# Designing a minibinder for an armadillo repeat protein

The target is a eukaryotic armadillo repeat-containing domain-containing protein.

Target sequence: MTSAKVVLQVFENYQKSRVGFVQTVAELATKPQNIEALQSAGVMQLLRPLLLDNVPSIQQSAAIALGRLANYNDDLAEAVVNNEILPQLVYSLRHAYHFS

Starting binder: ESSIAFIIFILNLILRVIDKLAEKLEEKGIEDEELEELRDDMHDATIDLKDALKSGDSSARSALLEFQRKFKKFYKKIMELIEEEEEEEEEEEE

Modelled complex:
């Protein structure tokens, strides 16, 4: 028995869950009826760290999800600024450029 | 090329957020010449960066750095204006 293996398994489950999370949010955000619920659930705060994820597909999905949320109304655009997401979007350009 | 398309998507998102924020301040009667110049600078820097990305050489790196420099100035200014507007609203509610 190894506690280190248990910790690694928990971390791997987190990694899988964040993939599912960004894909689900990006999918739900294609429909206007879901936007208010997503905003109320605080998904912008949860998406913010994923903009700097080392896995490019997660970074891309997080940016797509945020773009769809911000496209819906002006209140979400203000929330992007208030959660300091805008500076992270700019920093993610550098990250995406590095991997291109 | 898909990486370039993704970068362009992010650039367009940043500009749309910037424009919506500036428009919201205008609706509240806040007009600032420096903010409008910085907003125009952001749009110009985006055009330059998109063009440099299509070139695919070192000009893209310098265009990205210039975009980030212009963004820092814009962000500082818009946050100052937003903070000032919030203070005025609190005073009026009292």
């Amino acid at each position: 028995m190894t506690s280190a293996k248990v910790v690694l398994q928990v971390f791997e489950n987190y990694q899988k869950s964040r993939v599912g999370f960004v894909q689900t949010v990006a999918e739900l955000a294609t429909k206007p009826q879901n936007i208010e619920a997503l905003q109320s659930a605080g998904v912008m705060q949860l998406l913010r760290p994923l903009l700097l994820d080392n896995v490019p597909s997660i970074q891309q999905s997080a940016a797509i999800a945020l773009g769809r949320l911000a496209n819906y109304n002006d209140d979400l655009a203000e929330a992007v600024v208030n959660n300091e997401i805008l500076p992270q979007l700019v920093y993610s350009l550098r990250h995406a450029y590095h991997f291109s | 090329e898909s990486s370039i398309a993704f970068i362009i998507f992010i650039l367009n998102l940043i500009l749309r957020v910037i424009d919506k924020l500036a428009e919201k301040l205008e609706e509240k009667g806040i007009e600032d010449e420096e903010l409008e110049e910085l907003r125009d600078d952001m749009h110009d820097a985006t055009i330059d960066l998109k063009d440099a990305l299509k070139s695919g050489d070192s000009s893209a790196r310098s265009a990205l750095l210039e975009f980030q420099r212009k963004f820092k100035k814009f962000y500082k200014k818009i946050m100052e204006l937003i903070e000032e507007e919030e203070e005025e609203e609190e005073e009026e509610e009292e």

All structures and binding outcomes here are computed predictions, not laboratory measurements.

## The hydrophobic face of the binder

What happens with Arg16Met and Val17Thr in the binder's first helix, where the arginine grazes target Asn71 and the valine rests on target Leu86? Predicted affinity falls, so the starting design remains the parent sequence. Met16 lies against target Asn71 and Thr17 still meets Leu86, but threonine's hydroxyl may suit that nonpolar neighbor poorly.

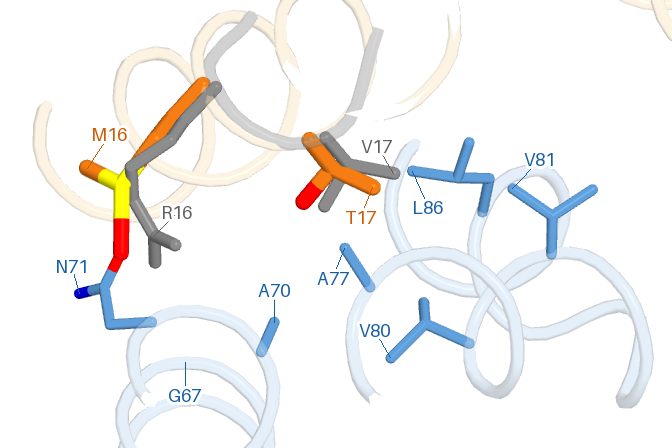
Arg16Met and Val17Thr, with old side chains gray, new ones orange, and target residues including Asn71 and Leu86 blue. The close-ups each come from a single predicted structure, whose polar contacts are dashed; the discussion ignores those that don't recur across predictions.

Binder Phe6 covers target Gln59, Gln60, Ala63 and Ala96, while Phe71, on the binder's third helix, covers target Leu86, Pro87 and Val90. How do Phe6Ala and Phe71Ile fare? The design ranks far lower and has no reliable bound structure. Removing both rings probably sacrifices too much buried surface.

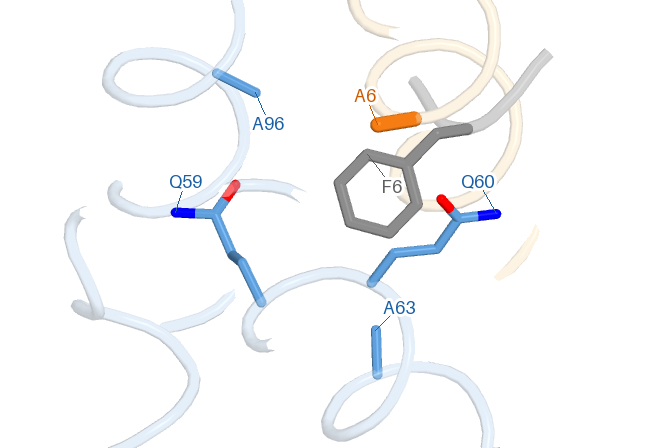
Phe6Ala beside target Gln59, Gln60, Ala63 and Ala96.

What about Leu13Gly and Gln68His, when the leucine sits on target Gly67 and Leu89 and the glutamine only brushes Val90 and Arg94? The pair is computed to be strongly unfavorable, leaving the binder's placement uncertain. Glycine is the likelier cause, since it has no side chain and destabilizes helices.

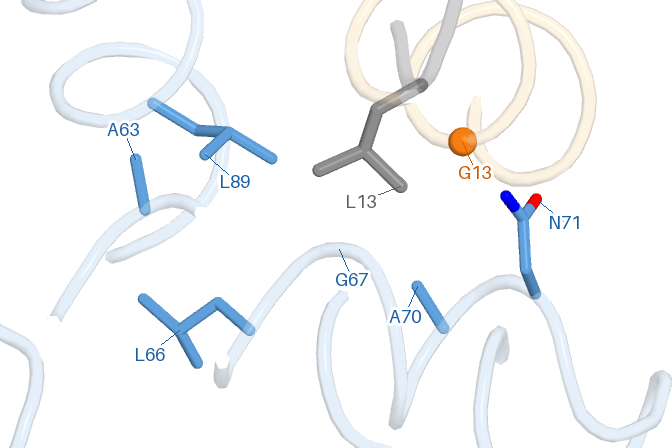
Leu13Gly near target Leu66, Gly67 and Leu89.

Binder Ile14 nestles among target Leu86, Leu89, Val90 and Leu93, and binder Leu64 meets target Leu93, Arg94 and Tyr97. What follows from Ile14Ser and Leu64Glu? Predicted affinity falls sharply, and no dependable complex emerges. Burying a hydroxyl and a charge against this largely oily surface is probably costly.

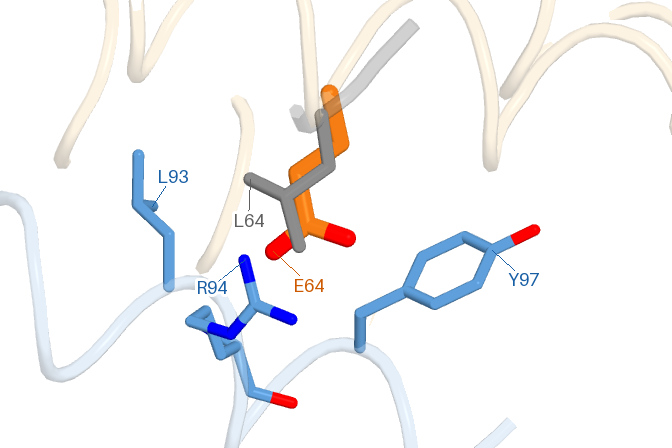
Leu64Glu facing target Leu93, Arg94 and Tyr97.

Binder Ile7 touches target Ala96 and Tyr97, while binder Lys20 leans on target Ala77 and forms a salt bridge with Asp74. What if Ile7His and Lys20Tyr accompany Ile14Met in the leucine-rich patch? The variant is predicted to bind much worse. Its contacts are unresolved, so added polarity, a lost charge pair and altered shape are all possible causes.

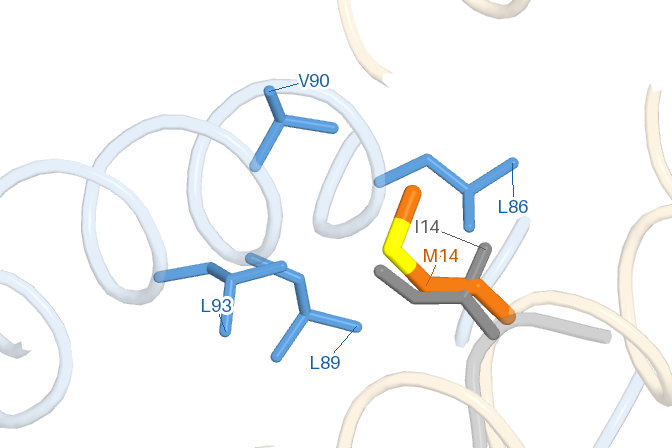
Ile14Met among target Leu86, Leu89, Val90 and Leu93.

How do Phe6Tyr and Ile7Val affect the neighboring pair that shares target Ala96? Predicted affinity is about level, and the parent sequence stays. Tyr6 keeps the phenylalanine's partners, although binder Val7, Arg61 and Leu64 no longer rest on target Tyr97. Keeping a ring and a branched side chain apparently preserves enough of the fit.

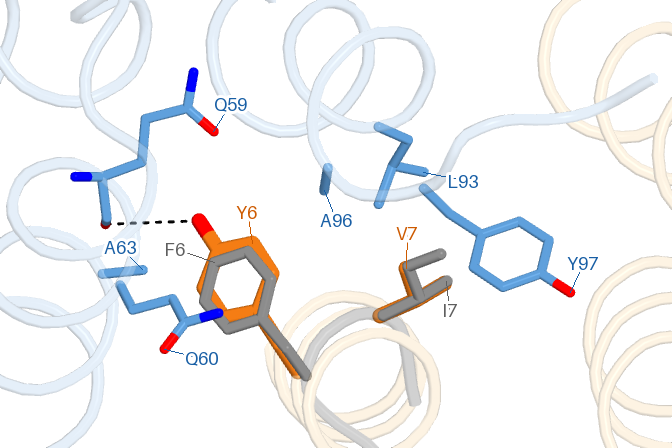
Phe6Tyr and Ile7Val near target Gln60, Ala63, Ala96 and Tyr97.

Binder Lys24 forms salt bridges with target Asp75 and Glu78. What does Lys24Asn do alongside Ile14Met, again facing the target's leucines? Together they are expected to reduce affinity greatly, and the binding geometry is unclear. Methionine's second appearance in a large loss suggests that its long, flexible chain is a poor substitute for isoleucine, though it is never tested alone.

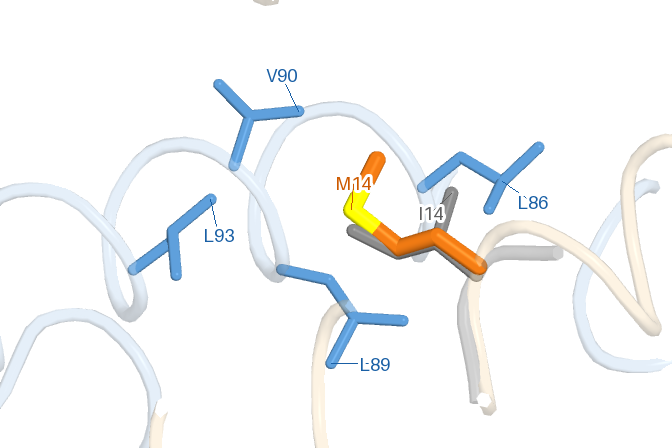
Ile14Met opposite target Leu86, Leu89, Val90 and Leu93.

And if Lys24Leu replaces that same bridging lysine, while Leu64Met changes the contact with target Leu93, Arg94 and Tyr97? This design ranks much lower and cannot be placed with confidence. Either lost charge attraction or methionine's different shape could contribute.

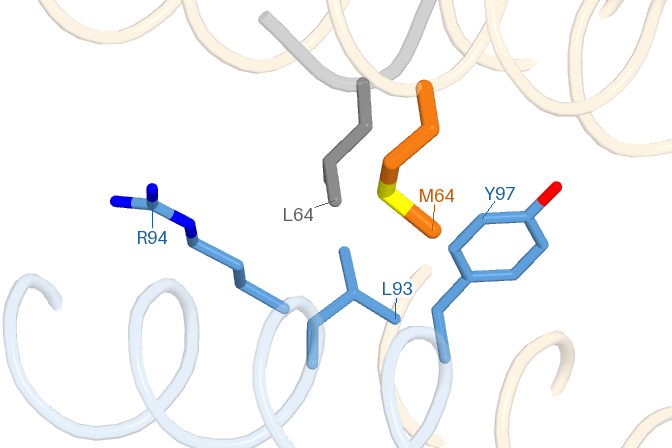
Leu64Met beside target Leu93, Arg94 and Tyr97.

## Around target Leu93 and Tyr97

Binder Ile10 spans target Ala63 and Leu93, and Leu53 reaches from the binder's second helix to target Tyr97. What comes of Ile10Ala with Leu53Met? The pair is computed to be unfavorable. No trustworthy structure shows why, but alanine may leave a gap between the target's helices.

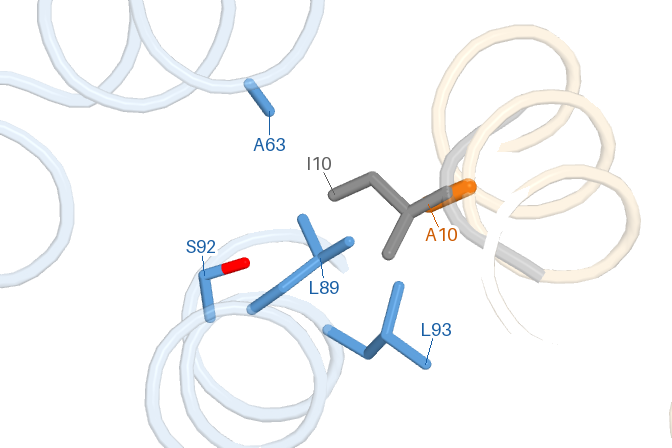
Ile10Ala near target Ala63, Leu89, Ser92 and Leu93.

What do Asp57Pro and Phe67Trp bring, given that the aspartate lies in a loop without lasting target contact and the phenylalanine meets target Val90 and Leu93? Predicted affinity falls steeply, with no clear bound arrangement. Tryptophan could crowd the interface, or proline could strain the loop.

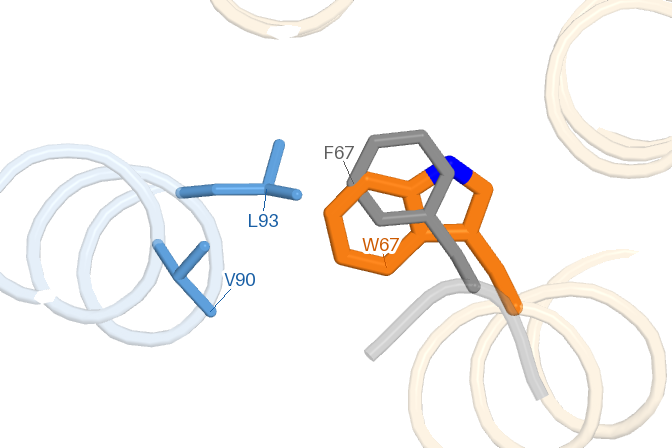
Phe67Trp next to target Val90 and Leu93.

How does the binder respond to Ile7Tyr, at target Ala96 and Tyr97, plus Phe71Trp, at target Leu86, Pro87 and Val90? It is predicted to bind far worse, and its position becomes doubtful. Both replacements add bulk where the surfaces already meet, which may push them apart.

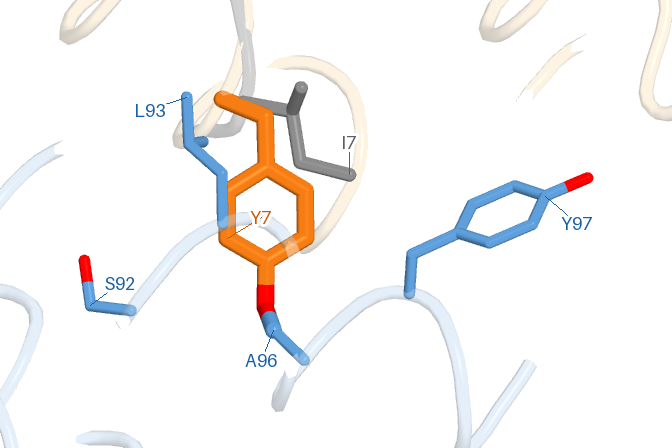
Ile7Tyr near target Leu93, Ala96 and Tyr97.

What results from Ile10Leu, at the contact with target Ala63 and Leu93, together with Ile78Phe, at a position with no regular target partner? Predicted affinity rises, and both replacements enter the parent sequence. Leu10 keeps target Leu93 but leaves Ala63, Phe78 finds no lasting partner, and binder Met79 loses target Val81. These contacts do not explain the gain.

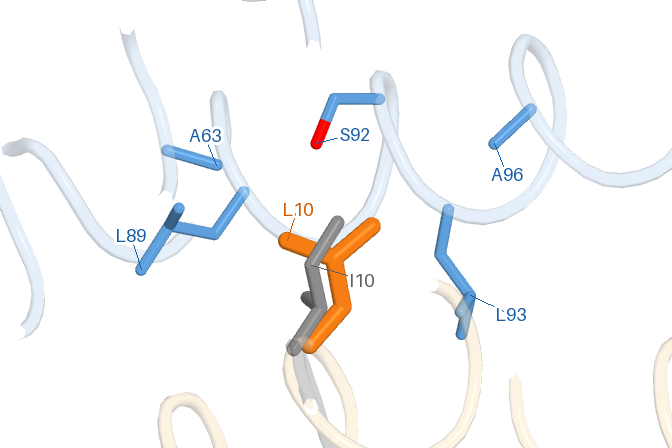
Ile10Leu among target Ala63, Ser92 and Leu93.

## Around target Leu86 and Val90

Binder Phe9 lies over target Ala63 and Ile64. What if Phe9Ile is paired with Phe71Val, replacing the ring on target Leu86, Pro87 and Val90? The design ranks far lower. Ile9 only skims target Ala63, Val71 misses Pro87, and binder Ile14 and Leu21 lose target Val90 and Val81, respectively. Small gains elsewhere apparently cannot make up for the rings' reach.

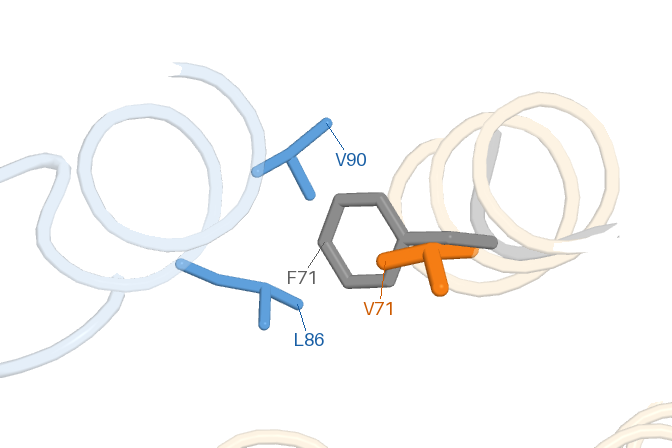
Phe71Val near target Leu86 and Val90, with the old binder superimposed on the new pose.

Binder Ile14 and Val17 share target Leu86, with the isoleucine also touching Leu89, Val90 and Leu93. How do Ile14Tyr and Val17Phe compare? They are expected to reduce affinity substantially. The modelled complex is unreliable, but two rings a helical turn apart may overfill this patch.

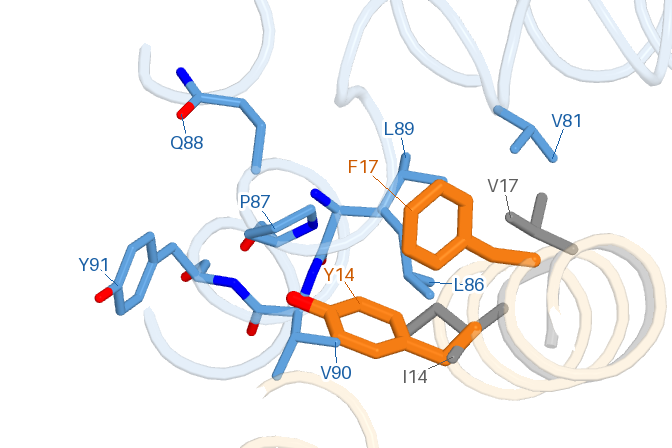
Ile14Tyr and Val17Phe near target Leu86, Leu89 and Val90, with the variant superimposed on the earlier pose.

In this parent sequence, Ile18 scarcely reaches target Leu86, Glu27 has no steady partner, and Leu64 meets target Leu93 and Tyr97. What is the effect of Ile18Trp, Glu27Arg and Leu64Tyr? Predicted affinity falls a long way. Trp18 settles on target Leu86 and Arg27 pairs with target Glu78, but Tyr64 trades target Leu93 for Arg94, and binder Ile14 loses target Val90. Disturbed central packing may outweigh the additions.

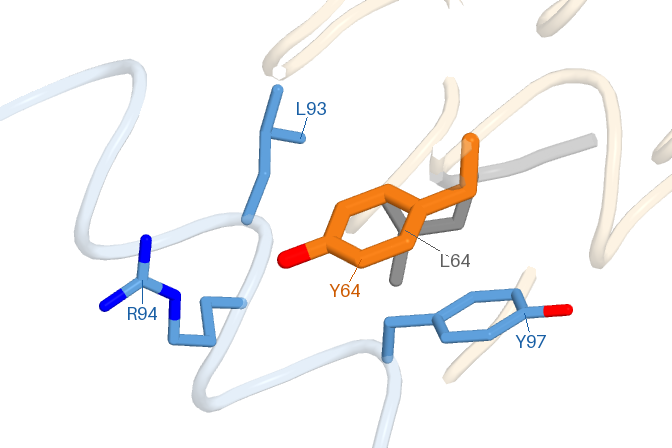
Leu64Tyr against target Leu93, Arg94 and Tyr97.

## The rim, from target Glu78 to Arg94

Neither binder Lys24 nor Glu86 holds a steady target contact in the current parent sequence. What do Lys24Tyr and Glu86Lys change? The pair is computed to be favorable and is carried forward. Tyr24 lies against target Ala77 and Glu78 and hydrogen-bonds to the latter, while Lys86 has no stable partner. Tyrosine's mix of ring and hydroxyl plausibly suits this partly polar edge, though the charge reversal could also help near the acidic target residues.

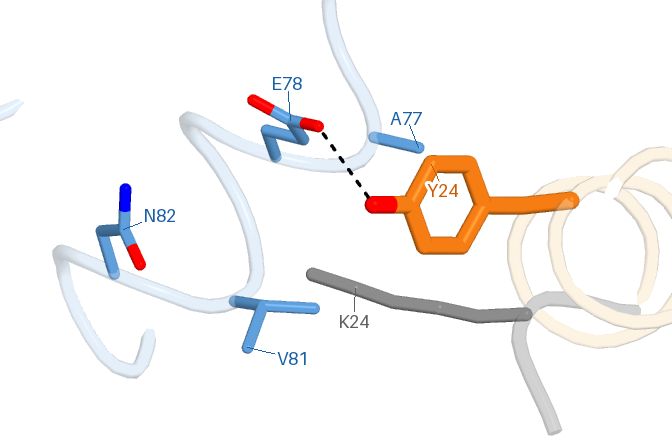
Lys24Tyr beside target Ala77, Glu78 and Val81.

What happens when Val17Leu, on target Leu86, joins Arg39Ile and Ile82Trp, at two positions without consistent target contact? The design is predicted to bind better and becomes the parent sequence. Leu17 keeps target Leu86, Ile39 stays uninvolved, and Trp82 covers target Ala77, Glu78 and Val81. Binder Leu21 and Met79 regain target Val81, although binder Ile14 loses target Leu93. A wider nonpolar interface is the likely benefit, but no single replacement can be credited.

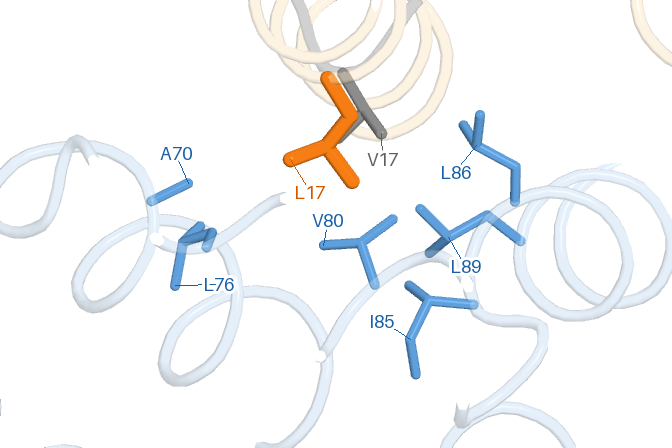
Val17Leu near target Val80, Ile85 and Leu86.

How does Phe6Tyr, over target Gln59, Gln60, Ala63 and Ala96, combine with Gln68Glu, where glutamine grazes target Val90 and Arg94? The ranking hardly moves, and neither replacement is kept. Glu68 forms a salt bridge with target Arg94, while Tyr6 loses target Gln59 and binder Leu10 loses target Ser92. The new charge pair may gain little over interacting with water.

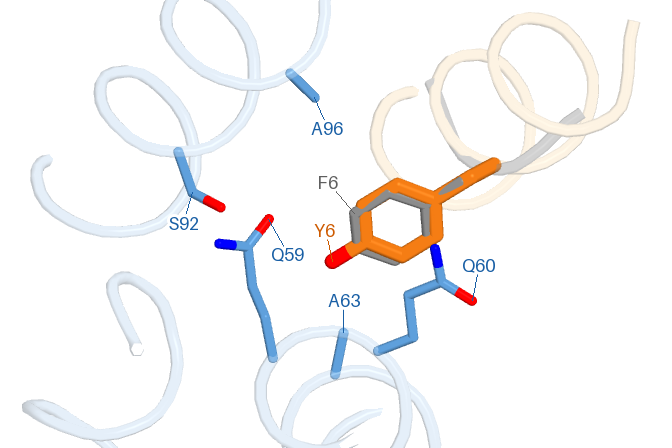
Phe6Tyr near target Gln59, Gln60, Ala63 and Ala96.

## The whole interface

The best design carries Ile10Leu, Val17Leu, Lys24Tyr, Arg39Ile, Ile78Phe, Ile82Trp and Glu86Lys. It ranks far higher than the start, with a confidently predicted interface.

Final binder: ESSIAFIIFLLNLILRLIDKLAEYLEEKGIEDEELEELIDDMHDATIDLKDALKSGDSSARSALLEFQRKFKKFYKKFMELWEEEKEEEEEEEE

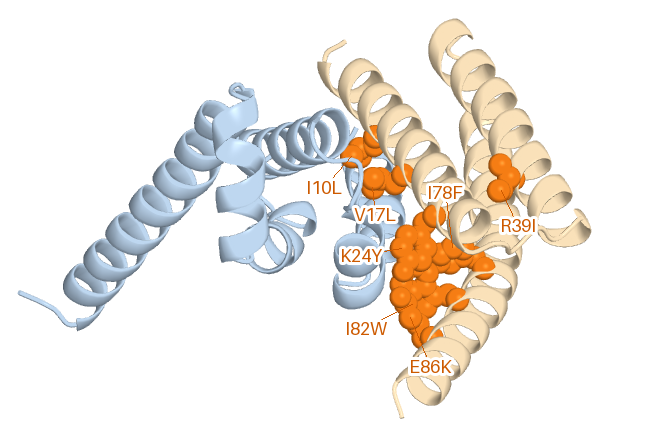
The final complex, with the target pale blue, the binder pale orange and side chains that differ from the start as orange spheres.

The predictions favor a closely fitted hydrophobic face over target Leu86, Leu89, Val90 and Leu93. On the binder, that means branched aliphatic side chains at positions 7, 10, 13, 14, 17 and 64, phenylalanine at 9, 67 and 71, and phenylalanine or tyrosine at 6. At the rim, they favor binder Tyr24 and Trp82 against target Ala77 and Glu78. In the final model, binder Leu21, Phe78 and Met79 surround target Val81, and binder Lys20 and Lys86 pair with target Asp74 and Glu78.

Because the replacements come in groups, each preference is an inference. The predicted pattern argues against tiny or polar residues in the center, larger rings at binder positions 67 and 71, and methionine or tyrosine at 14 and 64. Extra bulk appears best placed at the rim around target Glu78 and Val81.